Edits to a minibinder against an Acidithiobacillus transglycosylase SLT domain protein

A tryptophan, set among leucines, isoleucines and tyrosines, marks a largely helical site on the transglycosylase SLT domain-containing protein from Acidithiobacillus. A 92-residue minibinder was edited against this site, each round starting from the best design so far, called the template. All structures were predicted, and every outcome was computed from them rather than measured.

Target sequence: MHCYDAAAQYYQVPAIILKAIHRVEGGKRGDRIADANGTFDHGFMQINTCWKPLLHQEGWTMRFITQNDCANIFAAAWILRQHWNQTHNLWLSVADYHSENAAYGYPYAQKVYQQALSIAQKKVGSAQFSGRKGLLPTAPLKKNVLAPQNVRFVP

Starting binder: MSSDELLELIAEFKSAPDSEKPKIVKEILEKLKSPDVVEFLAKKSGMSPEQVKELLKLFEFNRPTDDPREAKFALSMDKQFLDFLAKILEQQ

The starting binder met the target mainly through its fourth and fifth helices, with its Leu58, Phe73 and Met77 gathered around target Trp91.

Round 1 put leucine in place of binder Glu70, which lay against target Leu92. Predicted binding was much weaker. Leucine kept that contact, while binder Lys57 left target Pro14. The contacts explain little, though the position may prefer a polar or acidic group.

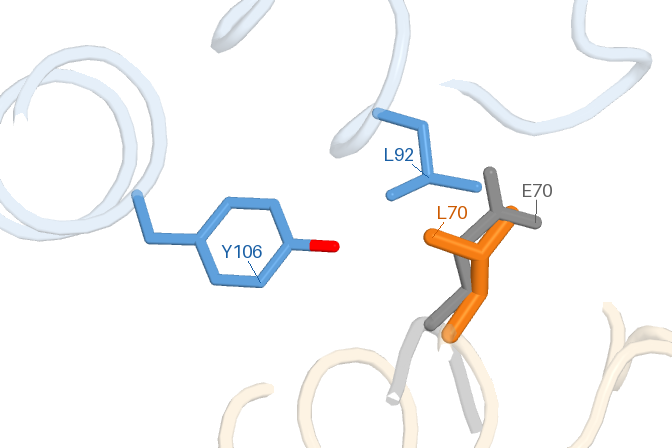
Leucine (orange) in place of binder Glu70 (gray), with target Leu92 and Tyr106 (blue). Each close-up shows one of several predicted models, with close polar atoms joined by dashes; the description keeps to bonds found in a majority of the models.

Round 2 placed valine at binder Thr65, a loop residue with no lasting target contact. The design ranked higher and became the template. Val65 met target Leu92 and binder Met77 gained target Ala109, although some contacts from the fourth helix lapsed. Exchanging a hydroxyl for a methyl probably suited the nonpolar leucine.

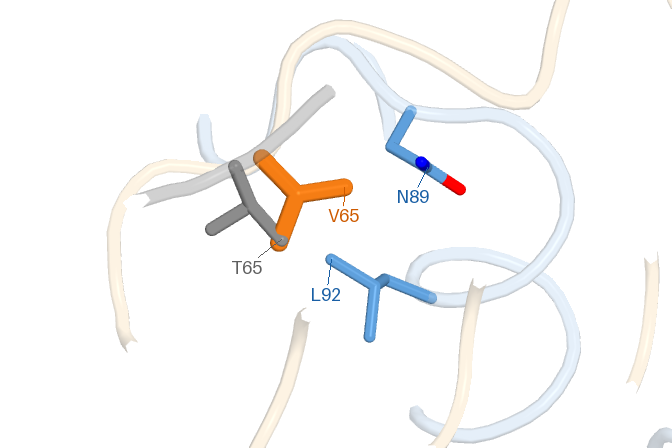
Valine in place of binder Thr65, with target Asn89 and Leu92.

In round 3, phenylalanine replaced binder Leu58, which touched target Pro14, Ile16, Ile17, Trp91 and Tyr113 and hydrogen-bonded to Trp91 through its backbone. The variant greatly underperformed in silico. The ring retained only Pro14 and Ile16, and hydrogen bonds from binder Phe61 and Asn62 to target Leu90 and Asn89 disappeared. It was probably too bulky to sit where leucine had.

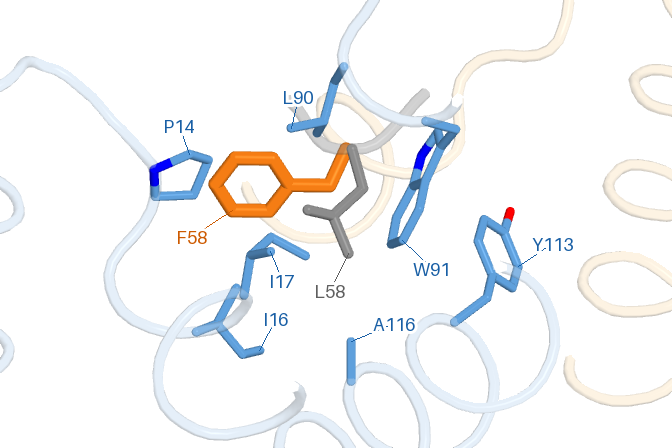
Phenylalanine in place of binder Leu58, with target Pro14, Ile16, Ile17, Trp91 and Tyr113.

Round 4 tried histidine in place of binder Arg63, a loop residue that grazed target His88 and Asn89. It ranked far lower. Histidine brushed only Asn89, a difference too small to explain the drop.

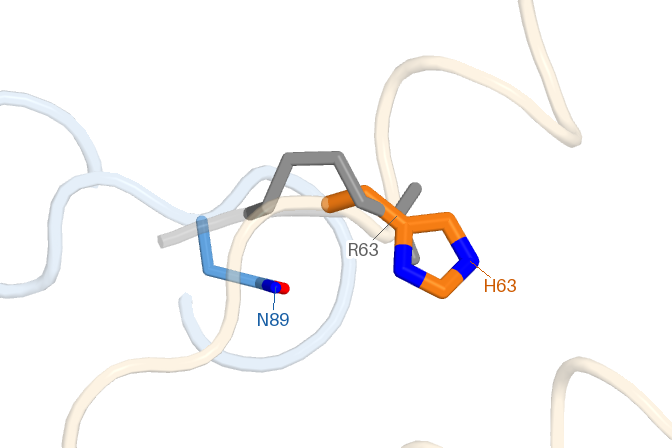
Histidine in place of binder Arg63, with target Asn89.

Round 5 combined phenylalanine in place of binder Leu58, beside target Trp91, with lysine in place of binder Glu70, beside target Leu92. The pair was computed to be highly unfavorable. Lysine stayed on Leu92, but phenylalanine again missed Trp91, and binder Phe61 lost target Trp84 and Leu90. Poor fit of the ring and the charge reversal could both have contributed.

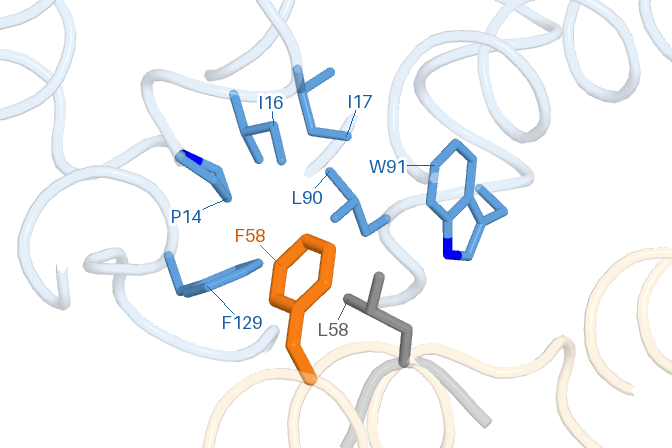
Phenylalanine in place of binder Leu58, with target Ile16, Leu90 and Trp91, the old binder overlaid on the new pose.

Round 6 introduced aspartate in place of binder Glu70 and tyrosine in place of binder Phe73. Both old residues touched target Leu92, and Phe73 also met Trp91, Tyr106 and Ala109. Predicted binding was weaker. The binder shifted, leaving both new residues against target Tyr106 and neither against Trp91 or Leu92. The added hydroxyl may have suited this nonpolar patch poorly, but it was not tested alone.

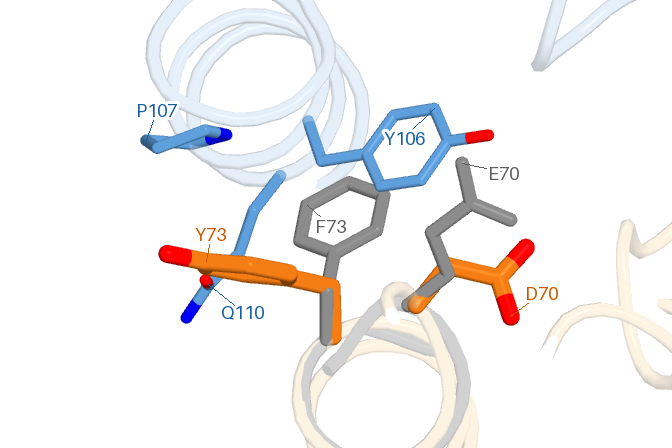
Aspartate and tyrosine in place of binder Glu70 and Phe73, with target Tyr106, Pro107 and Gln110, the old binder overlaid on the new pose.

In round 7, isoleucine replaced binder Met47, a loop residue resting on target Lys123. This design ranked far below the template. Isoleucine met target Val124 and Phe129 in a shifted pose that separated binder Leu58 from target Trp91. The loop may need methionine's flexible, unbranched chain.

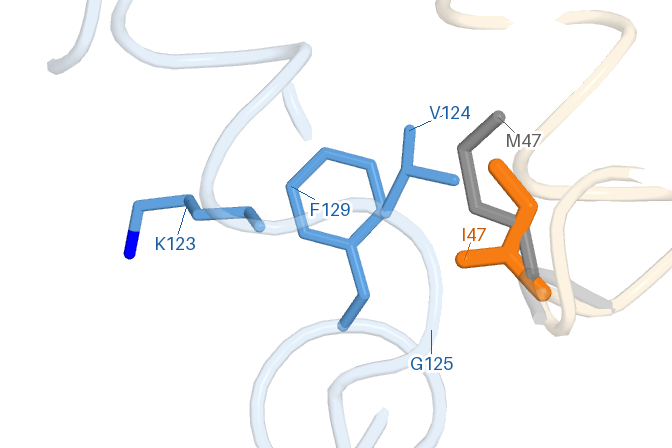
Isoleucine in place of binder Met47, with target Lys123, Val124 and Phe129, the old binder overlaid on the new pose.

Round 8 put methionine in place of binder Phe61 and leucine in place of binder Gln80. Phe61 had touched target Trp84 and Leu90, sharing a backbone hydrogen bond with the latter; Gln80 had touched target Tyr113 and hydrogen-bonded to the Gln110 backbone. The pair outperformed the template in silico and was carried forward alongside Val65. Met61 preserved the old contacts, Leu80 lay against target Gln110 and Gln114, and binder Glu54 gained a hydrogen bond to target Ile16, while binder Asn62 lost one to target Asn89. Better nonpolar packing is plausible, but neither edit can be credited separately.

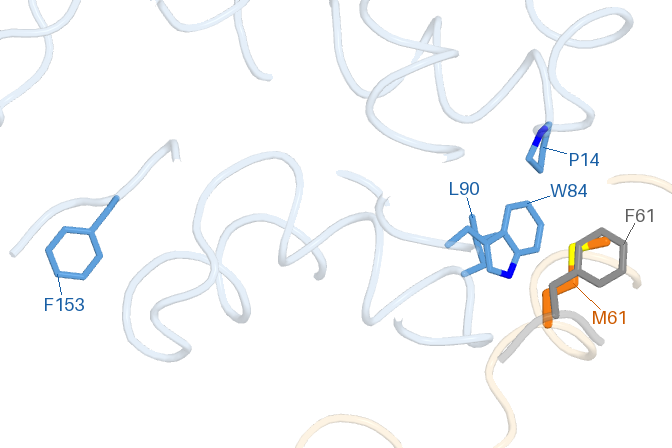
Methionine in place of binder Phe61, with target Pro14, Trp84, Leu90 and Phe153.

Round 9 tried isoleucine in place of binder Leu56, which had no consistent target partner. Predicted binding was essentially unchanged, and the template stayed. Isoleucine also lay outside the interface, which probably explains the tolerance.

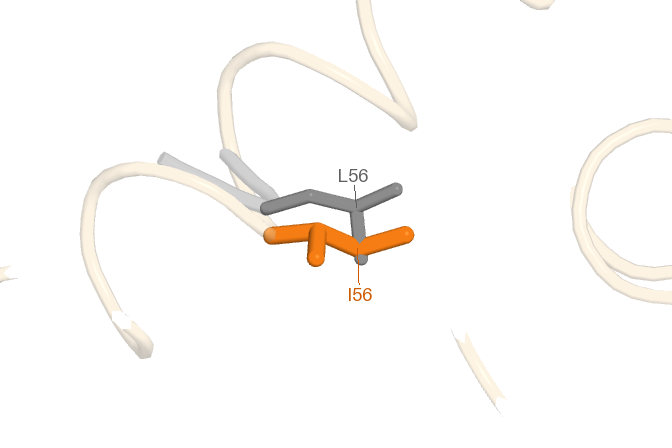
Isoleucine in place of binder Leu56, with no target residue near enough to draw.

Round 10 paired tyrosine in place of binder Phe59, which skimmed target Tyr113, with glycine in place of binder Arg63, near target His88 and Asn89. Predicted binding was much weaker. Tyrosine met target Trp91 and hydrogen-bonded to Tyr113, and glycine formed a backbone hydrogen bond with His88. However, binder Leu58 lost its hydrogen bond to Trp91 and its contact with Tyr113. Those losses, or a looser loop, may have outweighed the gains.

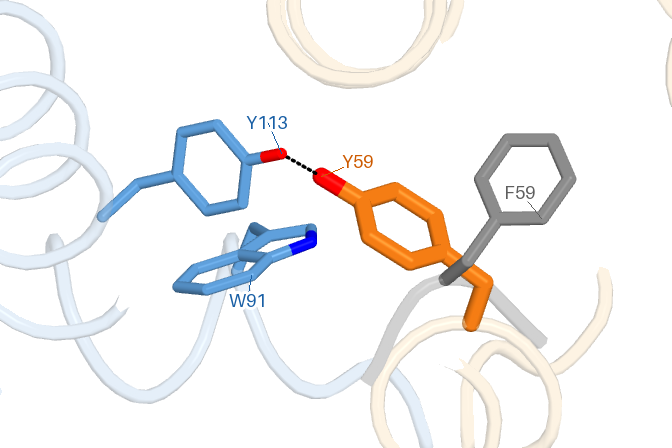
Tyrosine in place of binder Phe59, with target Trp91 and Tyr113.

In round 11, glutamate replaced binder Gln51, which lightly touched target Ala120. The design ranked about level with the template and was not kept. Glutamate found no stable partner, suggesting a peripheral position.

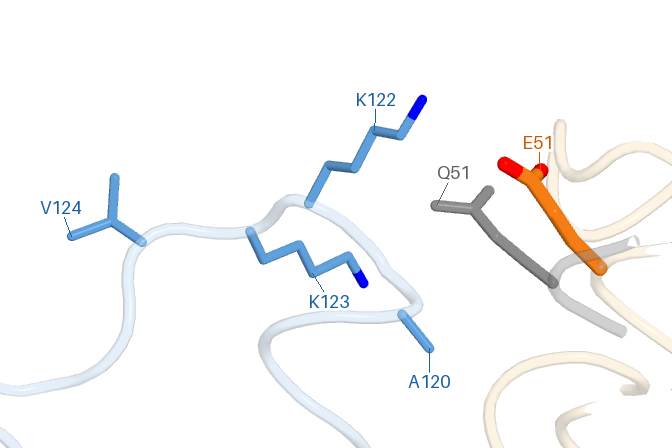
Glutamate in place of binder Gln51, with target Ala120, Lys122, Lys123 and Val124.

Round 12 put tyrosine in place of binder Phe81, which rested against target Tyr113 and Leu117. The edit was computed to be roughly neutral and was not retained. Both contacts survived, so the shared ring probably mattered more than the hydroxyl.

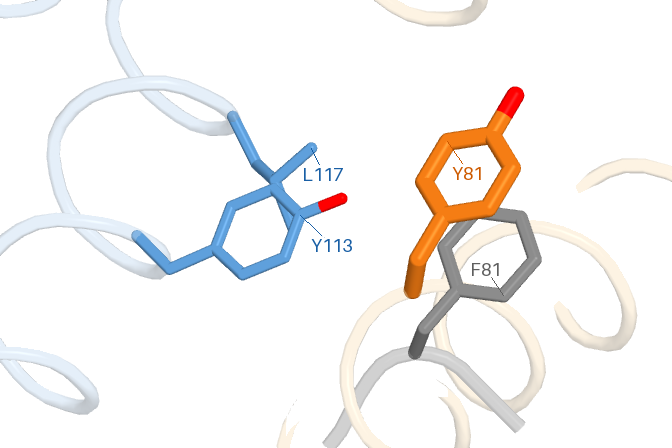
Tyrosine in place of binder Phe81, with target Tyr113 and Leu117.

Round 13 tested aspartate alone in place of binder Glu70, next to target Leu92. The ranking hardly moved, and the template stood. Aspartate kept Leu92 and added a hydrogen bond to target Tyr106. Set against round 1, this suggested that an acidic group mattered more than its reach.

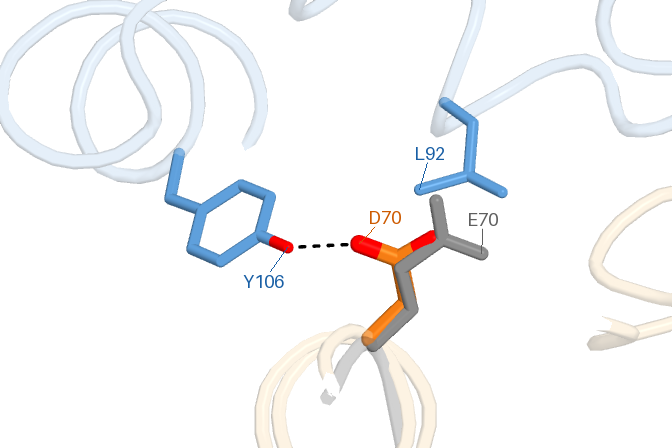
Aspartate in place of binder Glu70, with target Leu92 and Tyr106.

Round 14 introduced isoleucine in place of binder Glu70, on target Leu92, and lysine in place of binder Met77, which spanned target Trp91, Ala109, Gln110 and Tyr113. The variant underperformed in silico by a wide margin. Isoleucine held Leu92, while lysine kept only Trp91 and Tyr113. Partly burying a charge, removing the acid, or both may have been responsible.

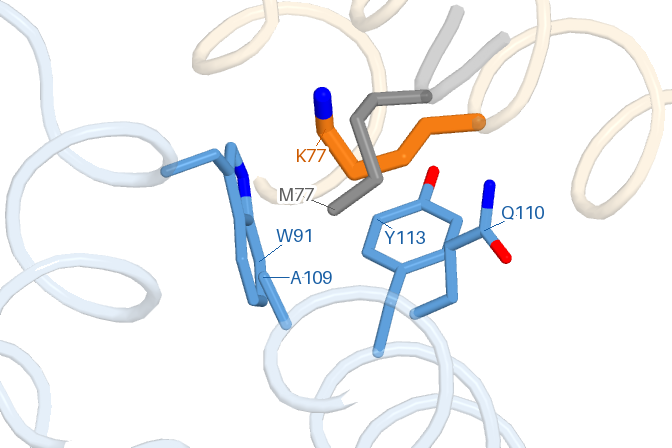
Lysine in place of binder Met77, with target Trp91, Ala109, Gln110 and Tyr113.

Round 15 put methionines in place of binder Arg69, which grazed target Tyr106, and binder Glu70, which touched target Leu92. Together they were computed to be very unfavorable. Both methionines lay against Tyr106, and Met70 also reached target Trp91, but binder Met61 lost its backbone hydrogen bond with target Leu90. The extra packing may have come at the expense of the fourth helix's fit.

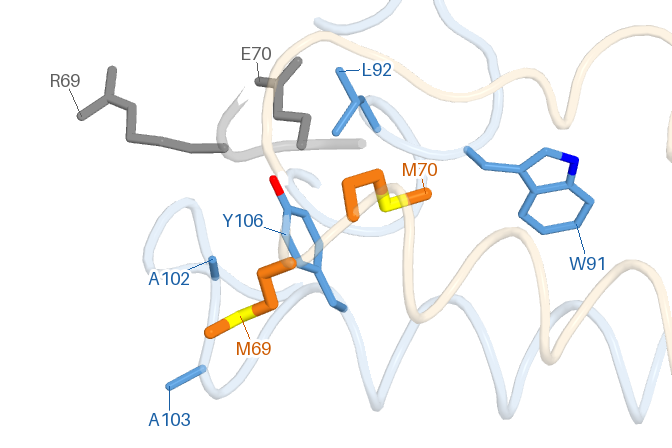
Methionines in place of binder Arg69 and Glu70, with target Trp91, Leu92, Ala102 and Tyr106.

Round 16 combined phenylalanine in place of binder Met47, now against target Ala120 and Gln121, with lysine in place of binder Leu80, against target Gln110 and Gln114. The design ranked lower. Phenylalanine kept only Gln121, lysine traded Gln114 for Tyr113, and binder Leu58 lost its hydrogen bond to target Trp91. Either the rigid ring or the new charge may have unsettled the packing.

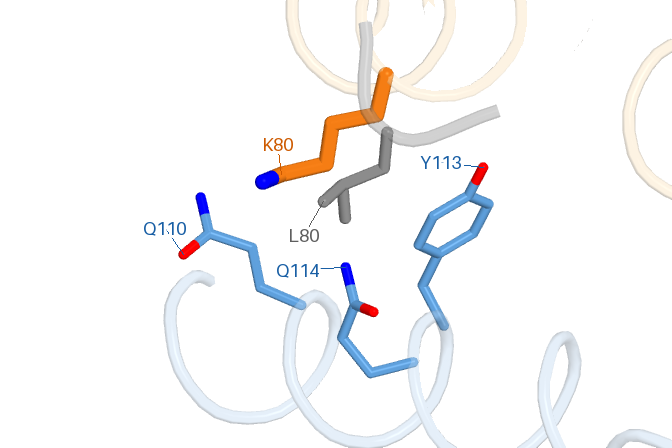
Lysine in place of binder Leu80, with target Gln110, Tyr113 and Gln114.

The best design was that of round 8, with valine in place of Thr65, methionine in place of Phe61 and leucine in place of Gln80. It ranked far higher than the start, and its interface was predicted with confidence.

Final binder: MSSDELLELIAEFKSAPDSEKPKIVKEILEKLKSPDVVEFLAKKSGMSPEQVKELLKLFEMNRPVDDPREAKFALSMDKLFLDFLAKILEQQ

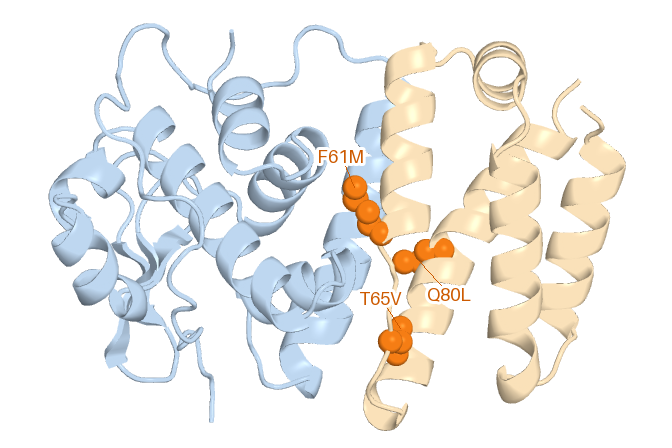
The final complex, with the target pale blue, the binder pale orange and the side chains that differ from the start as orange spheres.

Overall, the predictions favored nonpolar side chains around target Trp91, supplied by binder Leu58, Phe73 and Met77. They also favored valine at binder position 65 and, as a pair, methionine at 61 and leucine at 80. Binder position 70 did best with either acid, 81 accepted phenylalanine or tyrosine against target Tyr113 and Leu117, and 47 and 63 were best left as methionine and arginine. The predictions disfavored a ring at 58, loss of the acid at 70, and combinations placing lysine at 77 or 80. Added contacts did not rescue designs that lost the backbone hydrogen bond from binder position 58 to target Trp91, or from binder position 61 to target Leu90.